# Nanobody substitutions against a DUF4440 protein

The target, a DUF4440 domain-containing protein from Actinomycetes: MSDIEVTLVELEQRMLDADAAFDERFFEEYCADDFVAMGHFGIVSRQQVLDMYVKGSGNPDRRNRAHDVVVKPIGDAGAVVAYKLTSTSGDETSSWHASTVYRRTSEGWRVVLLHQTPM

The starting nanobody: QVQLVETGGGLVQPGGSLRLSCTASGFTFSDYSMNWVRQAPGKGLEWLSLIAAGTGAASYADSVKGRFTISRDNAKNTLYLQMNSLQPDDTAVYFCARAPPPPTILQLLSGDHWGQGTQVTVSS

Co-folded model of the target and the binder:
Amino acid sequence: MSDIEVTLVELEQRMLDADAAFDERFFEEYCADDFVAMGHFGIVSRQQVLDMYVKGSGNPDRRNRAHDVVVKPIGDAGAVVAYKLTSTSGDETSSWHASTVYRRTSEGWRVVLLHQTPM
Amino acid sequence: QVQLVETGGGLVQPGGSLRLSCTASGFTFSDYSMNWVRQAPGKGLEWLSLIAAGTGAASYADSVKGRFTISRDNAKNTLYLQMNSLQPDDTAVYFCARAPPPPTILQLLSGDHWGQGTQVTVSS
Repeated sequence: MSDIEVTLVELEQRMLDADAAFDERFFEEYCADDFVAMGHFGIVSRQQVLDMYVKGSGNPDRRNRAHDVVVKPIGDAGAVVAYKLTSTSGDETSSWHASTVYRRTSEGWRVVLLHQTPM
Repeated sequence: QVQLVETGGGLVQPGGSLRLSCTASGFTFSDYSMNWVRQAPGKGLEWLSLIAAGTGAASYADSVKGRFTISRDNAKNTLYLQMNSLQPDDTAVYFCARAPPPPTILQLLSGDHWGQGTQVTVSS
């Protein structure tokens, strides 16, 4: 794997861990100012996502795992990370296709778009 | 079978209020986070509000924050949306939707089941 691929796979796992914990601080730092998230009900803004983390509480048993990860660089300053996501909580498991769009800045990589759809 | 049935829609004048209900059956209601969404004529879906399982914490879209209140009564398997200060722009079909388990933040903004909807019309 290239250095970009290693970096973004590791960053994706950090994001998935923060999501499971409802740790809004990761998202405050790593979501770009123009970040959006896309789910079943449409597109939501950066502020709407942050508000949900702050007001919610994570399930302490939740785990997220990325499988079959594909990284598609877009020049030197962009990339898409696509994968199968499994989310488990206790005995319950769900599977999703997920993609994350990253943009490189002078301060490092930032998340521009998150998209999850049920399998 | 999982069922969700929305009621409480109707015709209301601008500035009026309505309370929507969503009655759930066929699953353990208290285990699921729940959403309200709407679809205005000729428009796509618009997410309005989420109420979390467990904590009961609520989140709102900016378009309805301060005017709408989501709540739930787990003993009655019922989700509510209190809508105040209604305006013509609020005219839509309103749906409740069950979030799939176990959710991440984005998975909470999804529905694996939803109802037929209830029409809200705000007009003089």

At the site, binder framework residues gather around target loop residue Phe41, while the binder's CDR3 loop reaches the target's helices (Asp19, Met52, Tyr53) and strands (Trp96, Leu114, Gln116). Numbering is sequential along each chain and follows no antibody scheme.

All structures and binding outcomes here come from computation, without experimental measurement. Each variant makes substitutions in the reference, the best binder so far, and is compared with it.

## A57V, I105L, S110R

Might this variant be expected to bind more poorly?

Prediction: Yes, far more poorly. In the reference, Ala57 touches target Lys55, Ile105 lies against target Val49, Met52 and Tyr53, and Ser110 meets target Trp96. The variant cannot be placed reliably, so contacts cannot explain the loss.

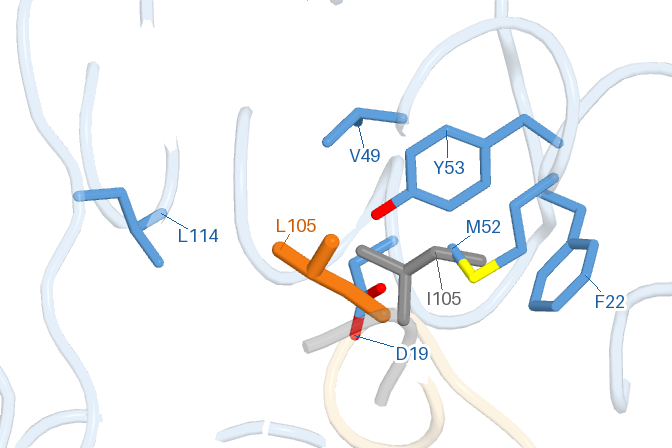
I105L, with the old side chain gray, the new one orange, and target residues including Val49, Met52 and Tyr53 blue. Dashes in these pictures mark polar contacts in a single prediction; the discussion ignores those that don't recur across predictions.

## S110R, G111A

Is there any binding benefit from this pair?

Prediction: None; it is a predicted liability. Binder Ser110 originally rests on target Trp96, and Gly111 grazes target Phe41. Larger residues may crowd these rings, though the variant's binding geometry is uncertain.

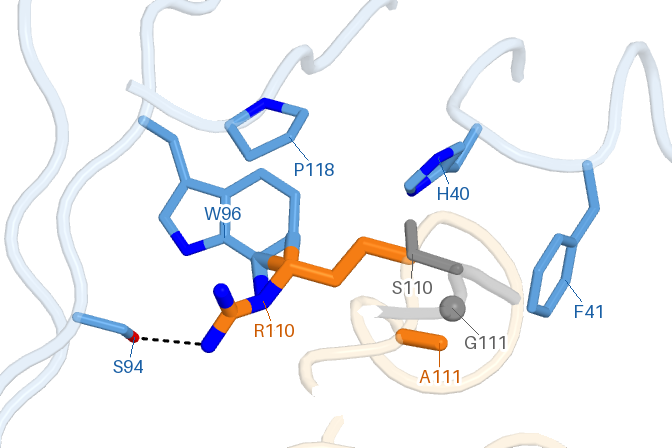
S110R and G111A with target His40, Phe41 and Trp96.

## S59R, L106F

What is the likely effect of these substitutions?

Prediction: Likely a loss in binding. Binder Arg59 hydrogen-bonds to the backbone of target Asp51 and Tyr53, where serine made little contact, and Phe106 keeps leucine's target partners, Leu114 and Gln116. However, binder Asp62 now approaches target Asp51, and their repulsion may contribute.

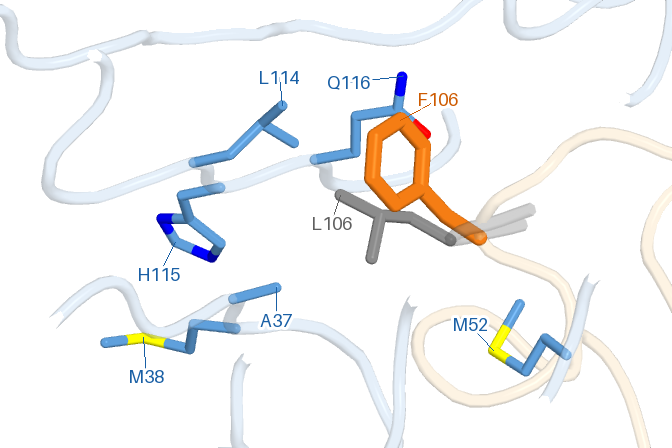
L106F with target Met38, Leu114 and Gln116.

## A58Q, P102K, L109E

Should weaker binding be expected here?

Prediction: Yes, much weaker binding is expected. In the reference, Ala58 skims target Lys55, Pro102 meets target Ser87 and Ser89, and Leu109 covers target Val44. A charge beside that valine could be costly, but no dependable model of the complex emerges to check this.

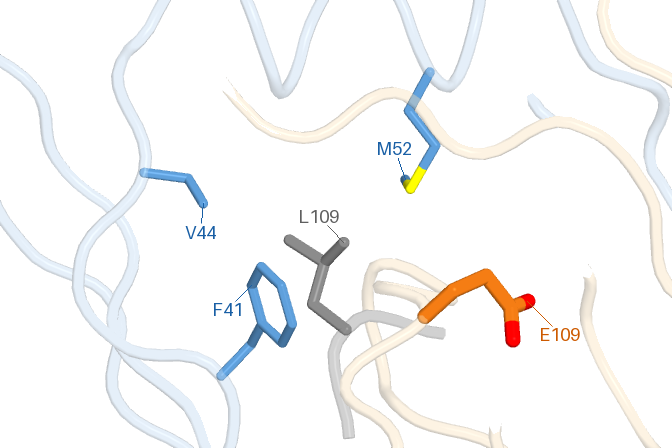
L109E with target Phe41, Val44 and Met52.

## P102S, P103S

Does binding benefit from replacing these prolines?

Prediction: Yes, a benefit is predicted, and this variant becomes the reference. Binder position 102 loosens its contact with target Ser87 and Ser89. Position 103, previously just brushing target Arg62, now meets Ser87 and hydrogen-bonds to the target backbone at Ala20 and Thr88. Serine offers a backbone NH, a hydroxyl and flexibility that proline lacks, which may help CDR3 settle.

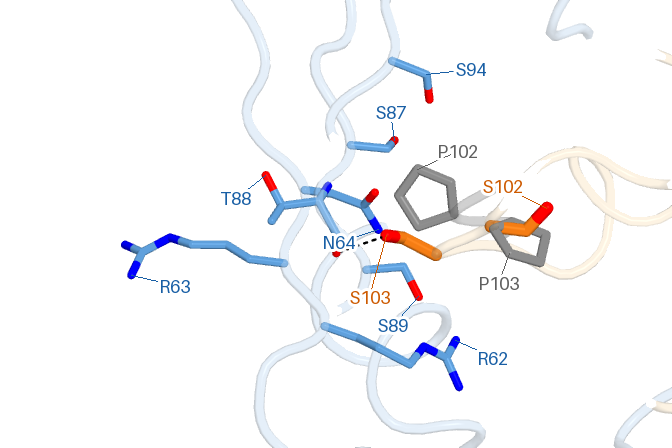
P102S and P103S with target Arg62, Ser87, Thr88 and Ser89.

## S103D, T104H

How is binding likely to respond?

Prediction: It likely weakens. Binder His104 preserves threonine's target partners, Asp19 and Gln116, but Asp103 gives up serine's hydrogen bonds and only touches target Asn59. Those lost bonds may matter, as may binder Leu45 leaving target Phe41.

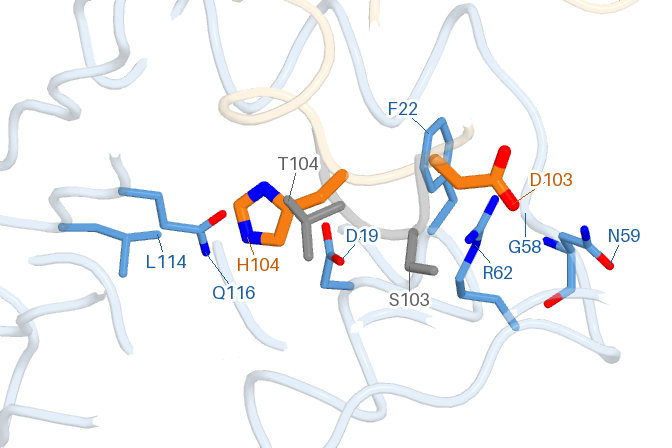
S103D and T104H with target Asp19, Asn59 and Gln116.

## A52F

Might the A52F variant bind more poorly?

Prediction: No; it is expected to bind far better and becomes the reference. In CDR2, alanine scarcely reaches target Val54, whereas phenylalanine lies against target Phe22, Met52, Lys55 and Gly56. The ring probably fills an empty space and buries nonpolar surface. Since this substitution comes alone, the gain belongs to it.

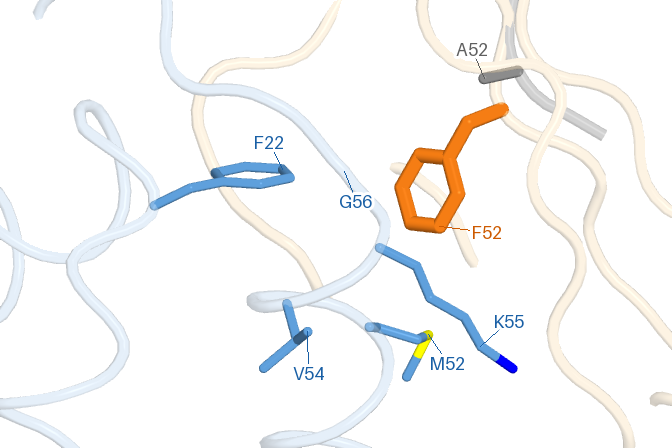
A52F with target Phe22, Met52, Lys55 and Gly56.

## T104Y, S110M

Is there any benefit from these larger side chains?

Prediction: None; they are a large predicted liability. Binder Tyr104 reaches target Leu16 but loses threonine's hydrogen bond to target Gln116, while Met110 adds target Pro118. Binder Phe52, Pro100 and Pro101 each lose packing, suggesting that the bulk disturbs the wider fit.

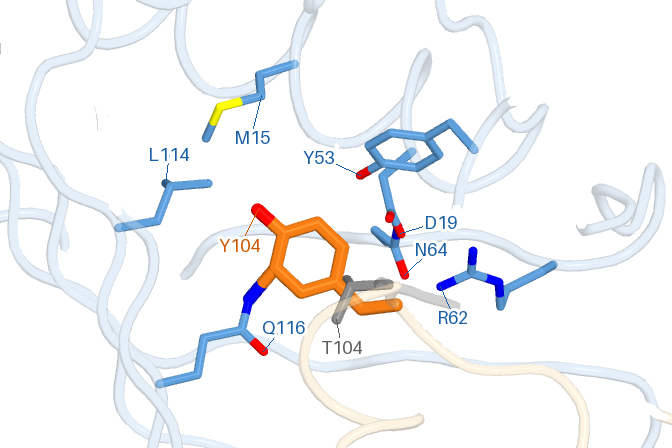
T104Y with target Asp19, Tyr53 and Gln116.

## S59I, P101T, I105M

What effect is this combination likely to have?

Prediction: Likely a gain in binding, and it becomes the reference. Binder Ile59 extends serine's contact with target Met52 to Asp51 and Lys55. Thr101 hydrogen-bonds to target Glu92, which proline merely touched, and Met105 adds target Val49 to isoleucine's hydrophobic neighbors. Binder Ser102 also gains bonds to the target backbone. Both packing and polar pairing may help, but no substitution can be credited alone.

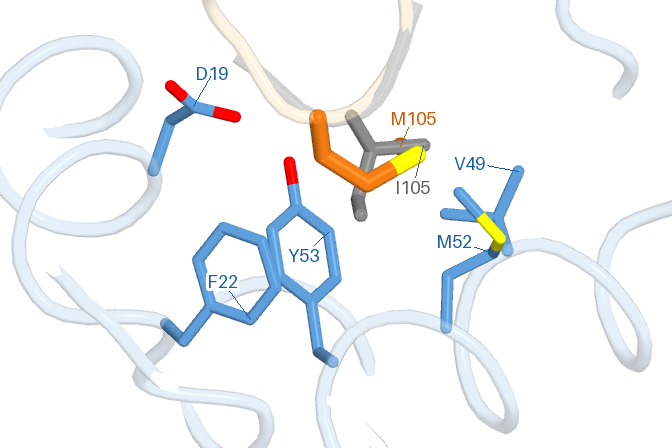
I105M with target Phe22, Val49, Met52 and Tyr53.

## L106R, Q107W

Would poorer binding be expected from this pair?

Prediction: Yes, far poorer binding is expected. Binder Arg106 bonds to target Gln116 but abandons leucine's packing against target Ala37, Met38 and Gly39. Trp107 still touches target Trp96, yet loses glutamine's hydrogen bonds to it, Ser94 and Gln116. This patch appears to suit a nonpolar residue followed by a compact polar one.

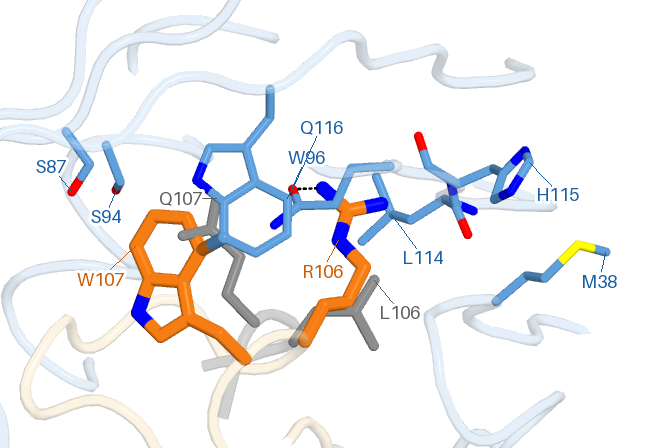
L106R and Q107W with target Met38, Ser94, Trp96 and Gln116.

## L106I, L109V

Do these conservative substitutions bring any benefit?

Prediction: No, they carry a large predicted cost. Of leucine's target partners, binder Ile106 retains only Gln116. Val109 gains contacts along the target's Phe41 loop but leaves Met52. Both new side chains branch nearer the backbone, so shape seems to matter as well as hydrophobicity.

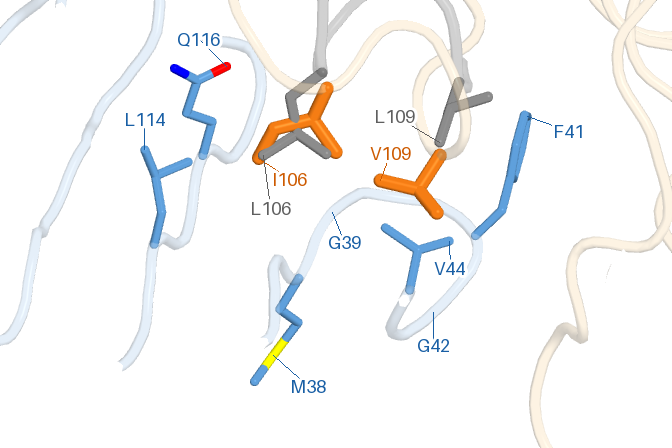
L106I and L109V with target Met38, Phe41, Val44 and Gln116.

## L50H, T104N, L106F

What is the likely result of this combination?

Prediction: Likely weaker binding. Binder position 50 loses its faint contact with target Met52, Asn104 lacks threonine's bond to target Gln116, and Phe106 trades target Ala37 and Gly39 for His115. The CDR3 losses are plausible causes, though neither is isolated.

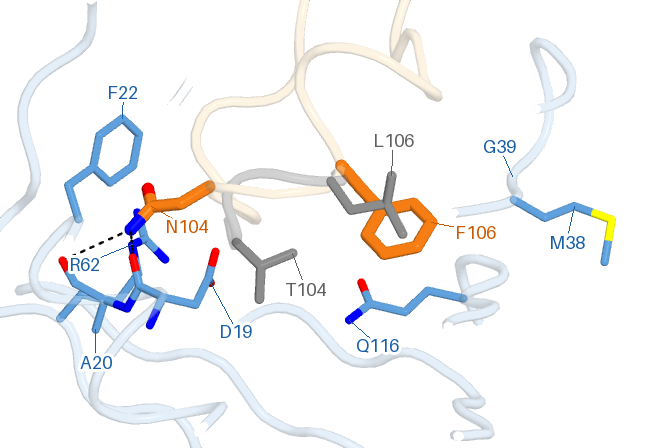
T104N and L106F with target Asp19, Met38 and Gln116.

## S103M, L108I

Might this variant hold the target less well?

Prediction: Yes, poorer binding is expected. Binder Met103 keeps the backbone bond to target Arg62 and adds contact with Ser94, while Ile108 stays on target Met52. These contacts do not explain the decline, although binder Leu109 loses its backbone bond to target Phe41.

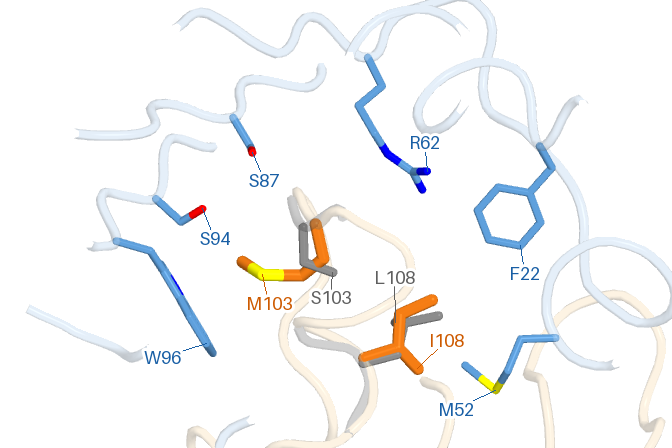
S103M and L108I with target Met52, Arg62 and Ser94.

## T104R, L109P, S110G

Is anything gained from these substitutions?

Prediction: No; modelled binding falls sharply, and the binder shifts position. Its Arg104 leaves target Asp19 for Trp96, and Gly110 has only a trace of serine's contact with target His40. Pro109, which has no backbone NH, loses leucine's bond to target Phe41, possibly loosening CDR3.

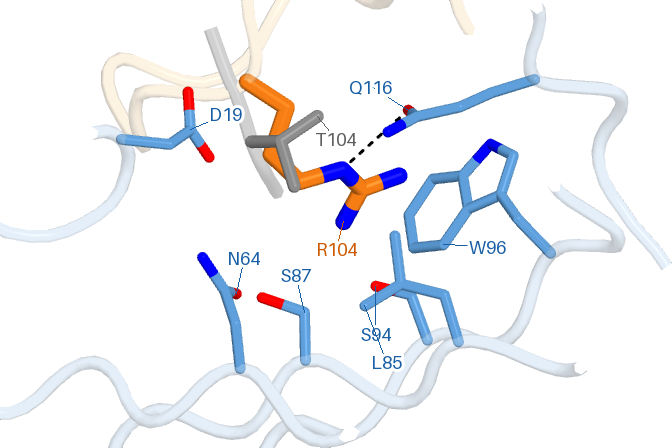
T104R with target Asp19, Trp96 and Gln116.

## I59L, S110G

What is this pair likely to do?

Prediction: It likely reduces binding. Binder Leu59 meets the same target residues as isoleucine, whereas Gly110 largely releases target His40. Hydrogen bonds from binder Gln107 to target Ser94 and binder Leu109 to target Phe41 also vanish. This points tentatively to the glycine.

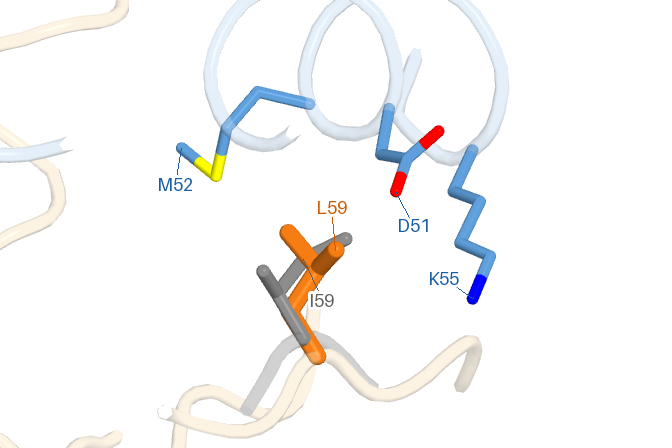
I59L with target Asp51, Met52 and Lys55.

## S110M

Might S110M alone be expected to weaken binding?

Prediction: Yes, weaker binding is expected. Methionine reaches beyond serine's target partner, His40, to Phe41, Trp96 and Gln116, but binder Asn35 and Val37 lose their hold on Phe41. The new contacts seem to displace more useful ones.

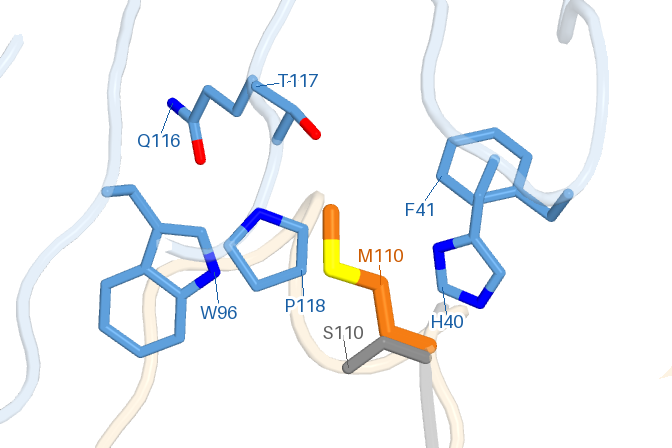
S110M with target His40, Phe41, Trp96 and Gln116.

## The design and its target

The best design carries A52F, S59I, P101T, P102S, P103S and I105M, and is predicted to bind far better than the start.

Its sequence: QVQLVETGGGLVQPGGSLRLSCTASGFTFSDYSMNWVRQAPGKGLEWLSLIFAGTGAAIYADSVKGRFTISRDNAKNTLYLQMNSLQPDDTAVYFCARAPTSSTMLQLLSGDHWGQGTQVTVSS

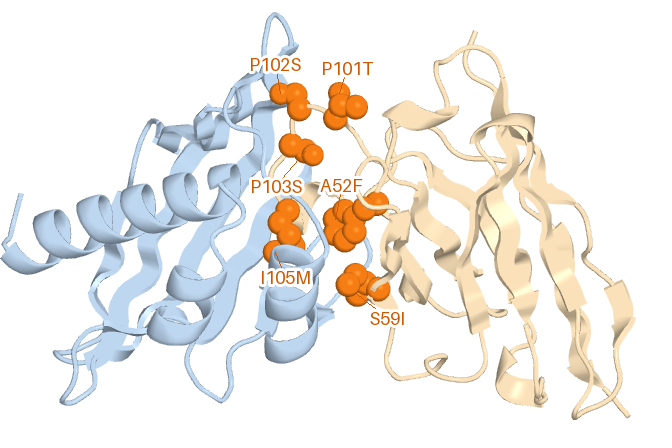
The whole complex, with the target pale blue, the binder pale orange, and side chains that differ from the start as orange spheres.

The predictions favor hydrophobic cover around target Met52: an aromatic ring at binder position 52, the clearest individual gain, accompanied by Ile59 and Met105. They also favor keeping target Phe41 enclosed by binder Asn35, Val37, Leu45, Trp47, Ala97 and Trp114.

In CDR3, they favor small hydrogen-bonding residues at 101–103, Thr104 and Gln107 bonded to target Gln116, leucines at 106 and 109, and serine at 110, where every variant with a larger or smaller residue fares worse.

They disfavor bulk at 104 or 110, reshaping Leu106, proline at 109 and added charges in CDR3. Apart from S110M, these cautions rest on combined substitutions, so each position's share is uncertain.